The target is an HTH arsR-type domain-containing protein from Actinomycetes.

Target sequence: MTLTRAERIELLQAVADPVRWAVLEELADTTKCVCDIRKRVPVPANLLSYHLKVLRDTGLVTATRRGRWIDYALADDARRLMHAALPGGPAEGPA

Starting nanobody, numbered sequentially along the chain: QVQLVETGGGSVQAGDSLTLSCAASERNVRIIAMGWYRQVPGKEREPVAALGLGYGFTNYADSVEGRFTISRDNAKNTMYLRMSSLKPEDTAVYYCAAFAVDRGGRFYAYWGQGTQVTVSS

Modelled complex:
């Protein structure tokens, strides 16, 4: 998948934040609800929801409803997208 | 670590305005968000308003939206809560909170000691 420069910058901007970085690390290998994320990232719940929305809107995380819970996970292609967003990514030259 | 000092509490009449201040001094951490919480005796502490530093993010409890405004003066490292159209139901101890991250990526929450707001009818 080829990303435009603008799309690559938006992806990098989504990652370049201490809260969003920490959320991506918490979801690296496991699905978590907000309460589990907040155990390691103790920020106001509404601020965490704001950051989760930014990550969802850029395609880096997914949200799945499980009854009264919402479970978050890395999107299947999140690592590929983050790699492709770096300057000199796969669409622009040798990796 | 973060030290937080709240000022501006007091007693007012219903319909009045009041502004709370929270001066922050941090060392070895970066504050990424601040907020106001309140507690009525016998109830749990509840969120009132929050802001994210550098995001343009603000959020308000439904019960105060349209009446309260959270803001920050970066030069003074001070957060404010402007409370207008106050109601007796707003009577509580108000707490300032700061949320910070250290260089190792660990997150911390810090709390002020609280300031009383009393609204008489």
């Amino acid at each position: 998948m080829t990303l435009t420069r603008a799309e690559r910058i938006e992806l990098l901007q989504a990652v370049a934040d201490p809260v969003r970085w920490a959320v991506l690390e918490e979801l690296a290998d496991t699905t978590k609800c907000v309460c589990d994320i907040r155990k390691r990232v103790p920020v106001p719940a509404n601020l965490l929801s704001y950051h989760l929305k930014v990550l969802r809107d850029t395609g880096l995380v997914t949200a799945t409803r499980r009854g009264r819970w919402i479970d978050y996970a890395l999107a299947d292609d999140a690592r590929r997208l983050m790699h492709a967003a770096l300057p000199g990514g796969p669409a622009e030259g040798p990796a | 670590q973060v030290q937080l000092v709240e000022t501006g509490g007091g007693s007012v009449q219903a319909g009045d305005s009041l502004t709370l201040s929270c001066a922050a001094s941090e060392r070895n951490v970066r504050i990424i968000a601040m907020g106001w919480y309140r507690q009525v005796p016998g109830k749990e502490r509840e969120p009132v308003a929050a802001l994210g530093l550098g995001y343009g993010f603000t959020n308000y409890a439904d019960s105060v939206e349209g009446r309260f405004t959270i803001s920050r003066d970066n030069a003074k490292n001070t957060m404010y809560l402007r409370m207008s159209s106050l109601k007796p139901e707003d009577t509580a101890v108000y707490y300032c909170a700061a949320f910070a991250v250290d260089r190792g990526g660990r997150f911390y929450a810090y709390w002020g000691q609280g300031t009383q707001v009393t609204v008489s009818s």

All structures and outcomes here are computed predictions, and none comes from an experiment.

## Round 1: G105->L/R106->G

Put simply, G105->L/R106->G is predicted to make this binder stick to the target less tightly. Neither original CDR3 residue has a stable contact with the target, and the variant cannot be placed with confidence, so contacts don't explain the drop. The starting design remains the running best.

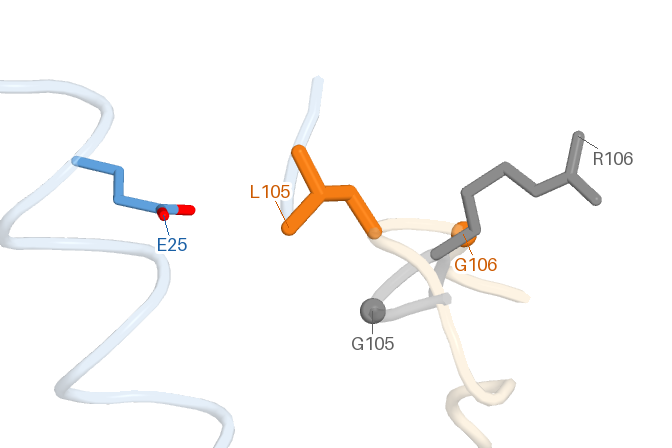
G105->L/R106->G overlaid on the earlier pose, with old side chains gray, new ones orange and target residue E25 blue. In every panel, a dashed line is a polar contact in that particular model; the text goes by what most predictions agree on, which may be fewer bonds.

## Round 2: A33->Y/G105->L

With A33->Y/G105->L, predicted binding goes up. In CDR1, A33 only grazes the target's L47, whereas tyrosine rests against P44, N46 and L47 and hydrogen bonds to N46. In CDR3, leucine reaches the target's P18 and W21, where glycine offered no lasting contact. Both mutations plausibly help by covering nonpolar surface, and both carry forward.

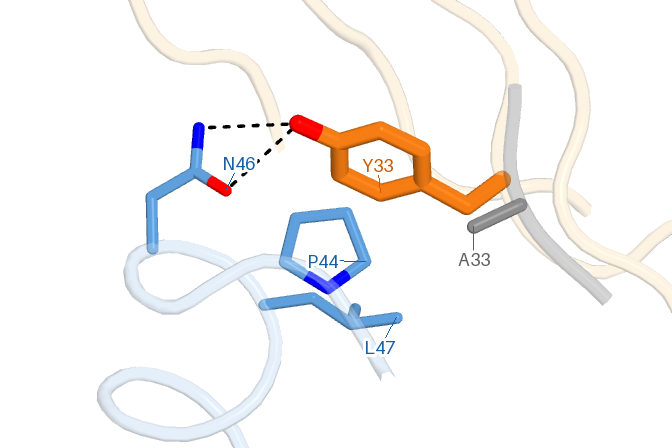
A33->Y beside target residues P44, N46 and L47.

## Round 3: I32->Y/Y33->I

When I32->Y/Y33->I is introduced into the running best, modelled binding is greatly weakened. The pair puts a large ring where I32 brushes the target's V19 and L47, and removes the tyrosine bonded to target N46. No reliable pose emerges, and either mutation could be responsible.

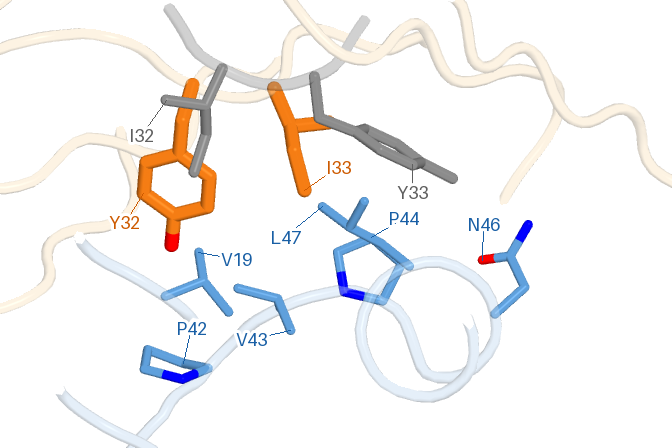
I32->Y/Y33->I with target residues including V19, P44, N46 and L47.

## Round 4: F107->L

If the binder takes on F107->L, its engagement with the target is expected to be severely impaired. In CDR3, F107 lies against the target's P18, V19, A22, P42 and V43. Leucine is also hydrophobic but leaves the pose uncertain, suggesting that this patch needs the ring's size and flat shape.

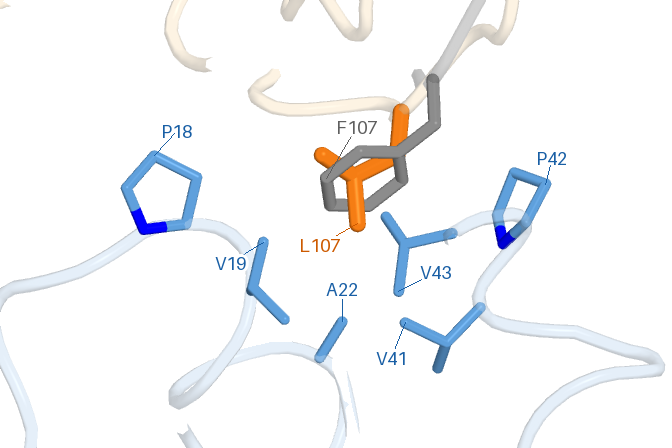
F107->L among target residues P18, V19, A22, V41, P42 and V43.

## Round 5: I32->L/Y33->K

The binder with I32->L/Y33->K is predicted to fall far short of the running best. Leucine is a modest change at a lightly contacting position, while lysine replaces the ring covering the target's P44 and L47 with a flexible, charged chain. Lysine seems the likelier cause, but this paired change, which yields no dependable pose, cannot establish that.

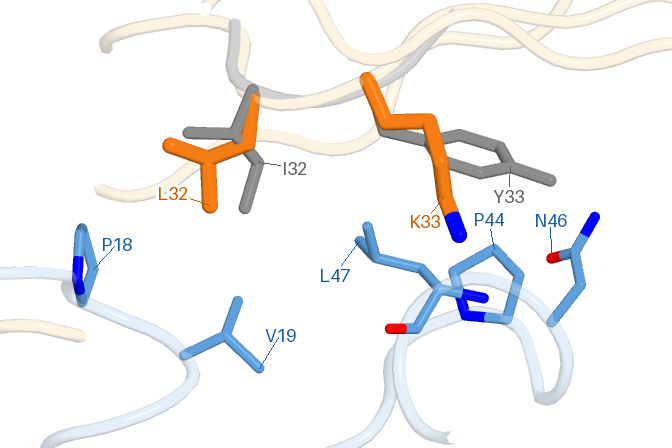
I32->L/Y33->K overlaid on the earlier pose near target residues V19, P44, N46 and L47.

## Round 6: Y33->M/F57->M

Put simply, Y33->M/F57->M leaves the binder's predicted grip about as it was. M33 keeps contact with the target's P44 and L47 but loses N46. In CDR2, M57 covers target N46, L47 and Y50 as phenylalanine did, and the binder's I32 now settles against L47. Methionine's nonpolar chain appears able to stand in for both rings, though the running best keeps Y33 and F57.

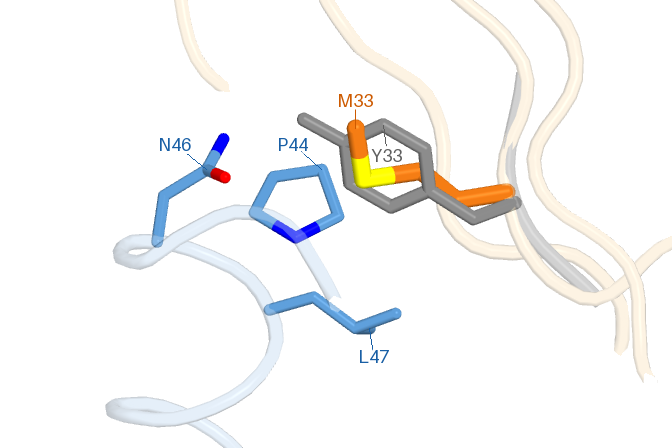
Y33->M beside target residues P44, N46 and L47.

## Round 7: Y33->K

When Y33->K enters the running best alone, computed binding is sharply weakened. The model cannot settle on a pose, and lysine is now shown to be damaging without any change at position 32. A likely reason is the cost of burying a charge against the target's nonpolar P44 and L47.

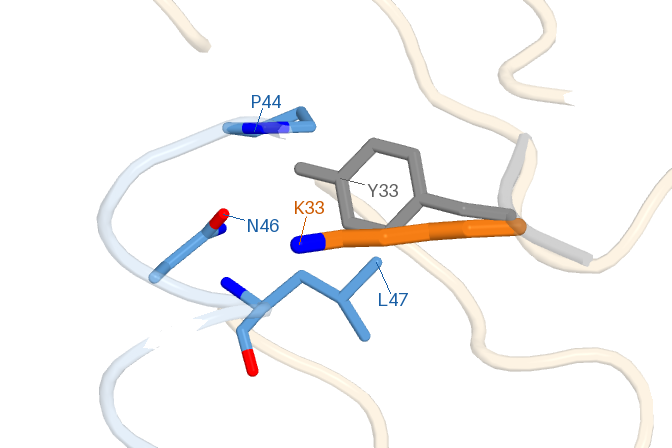
Y33->K overlaid on the earlier pose near target residues P44, N46 and L47.

## Round 8: Y55->I

If the binder takes on Y55->I, its engagement is expected to be enhanced. In CDR2, Y55 sits against the target's D17, Y50 and H51, hydrogen bonding to D17 and H51. Isoleucine keeps only the Y50 contact. Those bonds may not repay the cost of stripping water from polar groups, though the contacts alone don't explain the gain. I55 joins the running best.

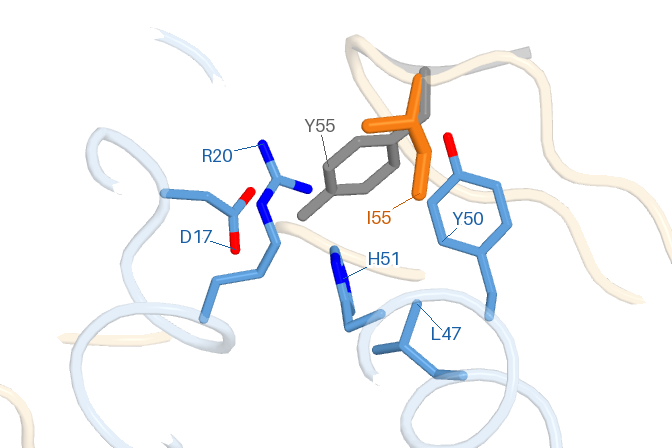
Y55->I with target residues including D17, Y50 and H51.

## Round 9: R30->F/L105->P

The binder with R30->F/L105->P underperforms the running best in predicted binding. R30 in CDR1 leans on the target's P18, and L105 covers P18, W21 and A22. Neither replacement holds a contact, so losing coverage of this target helix probably explains the drop.

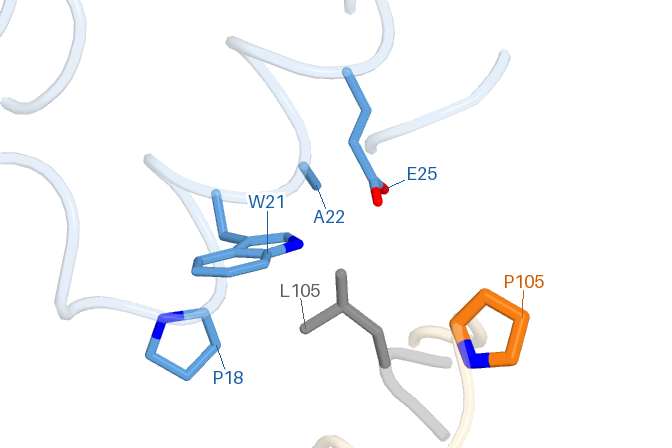
L105->P beside target residues P18, W21, A22 and E25.

## Round 10: G56->P

Put simply, G56->P is predicted to make this binder stick more tightly. Glycine and proline both just skim the target's Y50, so contacts offer no explanation. Proline restricts the backbone and may hold CDR2 in a useful shape. The mutation is kept.

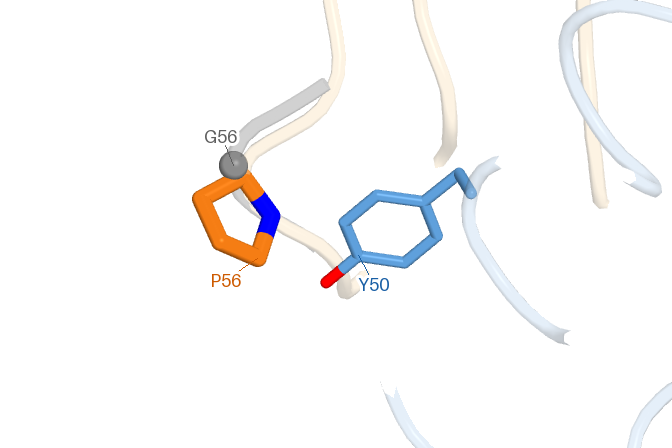
G56->P beside target residue Y50.

## Round 11: F99->T/Y108->S

With F99->T/Y108->S, modelled binding rises. In CDR3, the smaller threonine still meets the target's V43 and P44, while position 108 has no persistent contact before or after. Elsewhere, F107 gains contact with target P18, and Y33 loses its hydrogen bond to target N46. Less bulk may let the loop seat better, but neither mutation can be credited alone. Both carry forward.

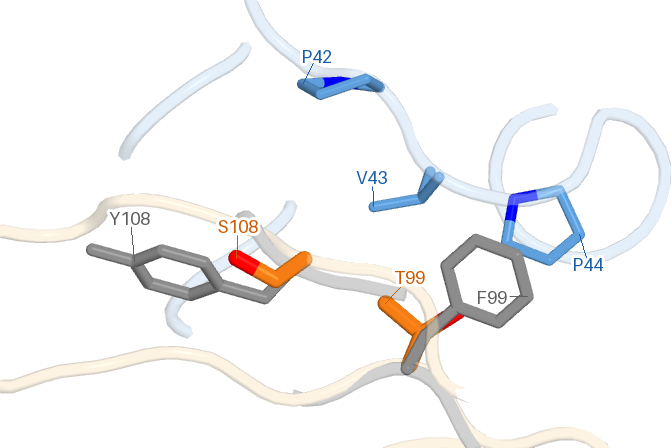
F99->T/Y108->S with target residues P42, V43 and P44.

## Round 12: F107->R

When F107->R is introduced, predicted binding is drastically weakened. Phenylalanine covers the target's P18, V19, A22, V41, P42 and V43, none of which has a side chain that could balance arginine's charge. That mismatch is probably why the variant finds no convincing pose.

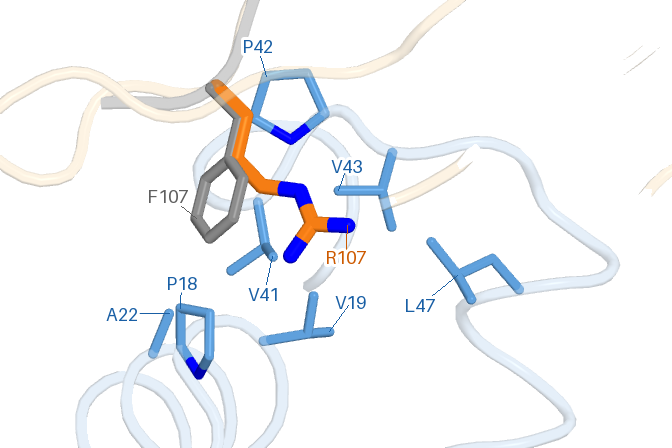
F107->R overlaid on the earlier pose among target residues including P18, V19, A22 and V43.

## Round 13: F57->P

If the binder takes on F57->P, its engagement is expected to suffer badly. The ring lying against the target's N46, L47 and Y50 is gone, and the binder's placement becomes uncertain. Proline lacks the reach of phenylalanine or methionine, and here it may also distort CDR2.

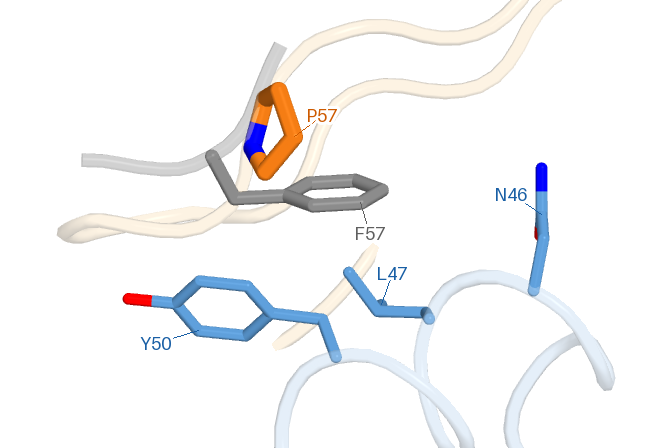
F57->P beside target residues N46, L47 and Y50.

## Round 14: I55->Y

The binder with I55->Y is predicted to underperform the running best. Isoleucine now touches the target's Y50 and H51, and tyrosine keeps both while restoring a hydrogen bond to D17. As in round 8, the compact nonpolar side chain is favored despite making fewer contacts, so I55 stays.

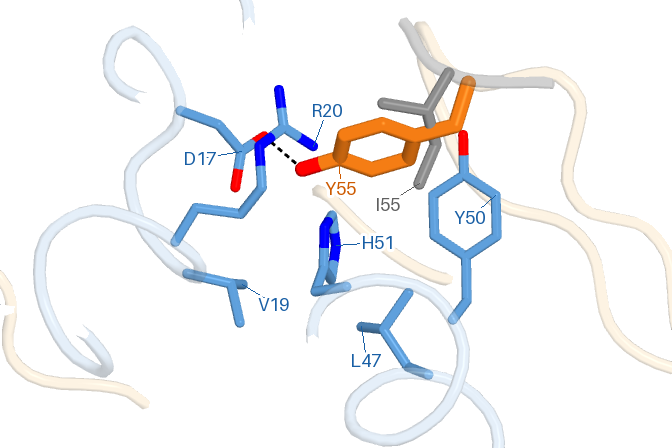
I55->Y with target residues including D17, Y50 and H51.

## Round 15: F57->M/N59->T

Put simply, F57->M/N59->T leaves the modelled binder sticking about as tightly as before. M57 retains the target's N46, L47 and Y50, and nearby T59 hydrogen bonds to N46 as asparagine did. The binder's I32 gains contact with target L47, and Y33 regains its bond to N46. The replacements seem to do the same jobs, and the running best is unchanged.

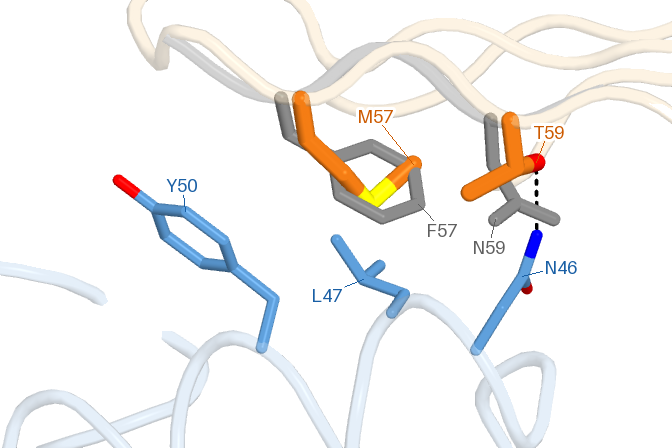
F57->M/N59->T beside target residues N46, L47 and Y50.

## Round 16: I32->W/F57->W

With I32->W/F57->W, predicted binding falls steeply. I32 lightly touches the target's P18, V19 and L47, while F57 fits against N46, L47 and Y50. Tryptophan may crowd either site, but without a trustworthy pose that remains a guess.

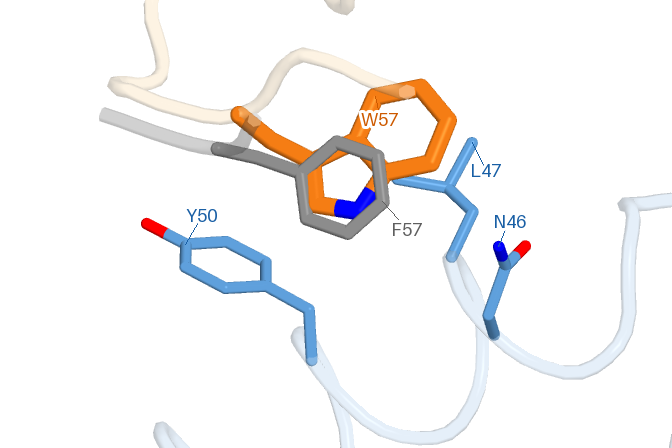
F57->W beside target residues N46, L47 and Y50.

## Round 17: Y33->G

When Y33->G is introduced, computed binding is weakened. Glycine has no side chain to cover the target's P44 and L47. Since Y33 makes no hydrogen bond to the target in the running best, the drop suggests that its packing matters in itself.

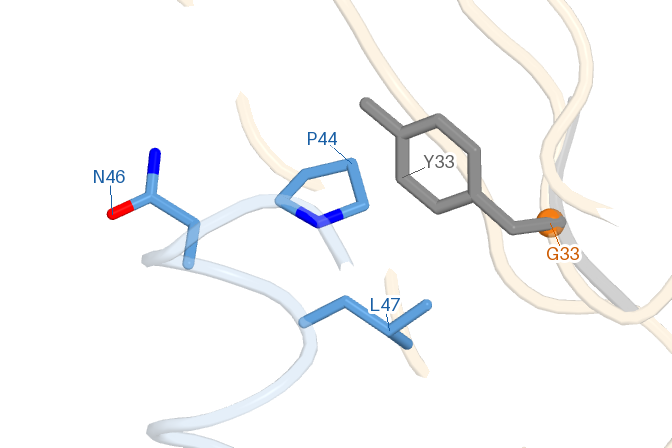
Y33->G beside target residues P44, N46 and L47.

## Round 18: I32->Y/T99->Y

If the binder takes on I32->Y/T99->Y, its engagement is expected to be greatly impaired. Y32 presses on the target's V19, V43 and L47, where isoleucine made only glancing contacts. Y99 keeps target P44 but loses V43. The two rings may compete for room around V43, and neither is kept.

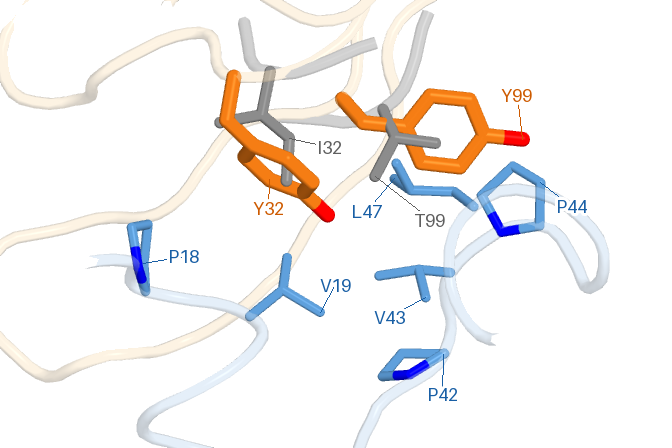
I32->Y/T99->Y with target residues including V19, V43, P44 and L47.

## The final design

The overall best comes from round 11 and carries A33->Y/Y55->I/G56->P/F99->T/G105->L/Y108->S. It is predicted to bind far better than the start, and its interface is modelled with confidence.

Final sequence: QVQLVETGGGSVQAGDSLTLSCAASERNVRIIYMGWYRQVPGKEREPVAALGLGIPFTNYADSVEGRFTISRDNAKNTMYLRMSSLKPEDTAVYYCAATAVDRGLRFSAYWGQGTQVTVSS

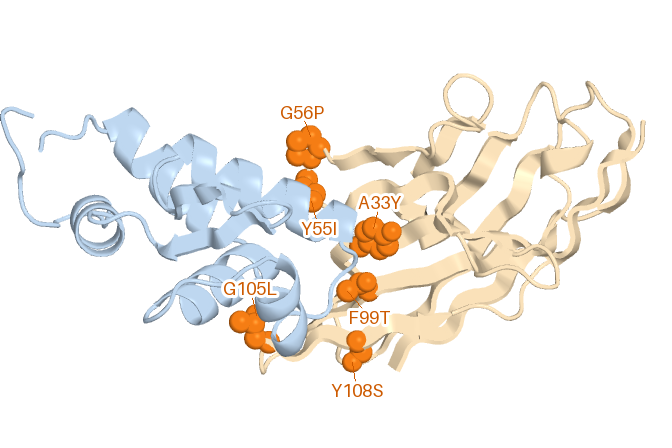
The final complex, with the target pale blue, the binder pale orange and side chains that differ from the start as orange spheres.

## What this target wants

The predictions favor a largely nonpolar interface. In CDR3, they favor phenylalanine at 107, spanning the target's P18, V19, A22 and V41 to V43. L105, V101 and CDR1's R30 add coverage around target P18, while a small threonine at 99, tested alongside S108, suffices against target V43 and P44.

Binder positions 33 and 57 suit sizeable, uncharged side chains around the target's L47: tyrosine and phenylalanine respectively, with methionine tolerated. CDR2 does best with isoleucine at 55 and proline at 56, while asparagine or threonine at 59 can hydrogen bond to target N46.

The predictions argue against leucine or arginine at 107, lysine or glycine at 33, and proline at 57. Large rings at 32 also look risky, although they were tried only in pairs. An extra hydrogen bond is not reason enough to keep a residue, as tyrosine at 55 shows.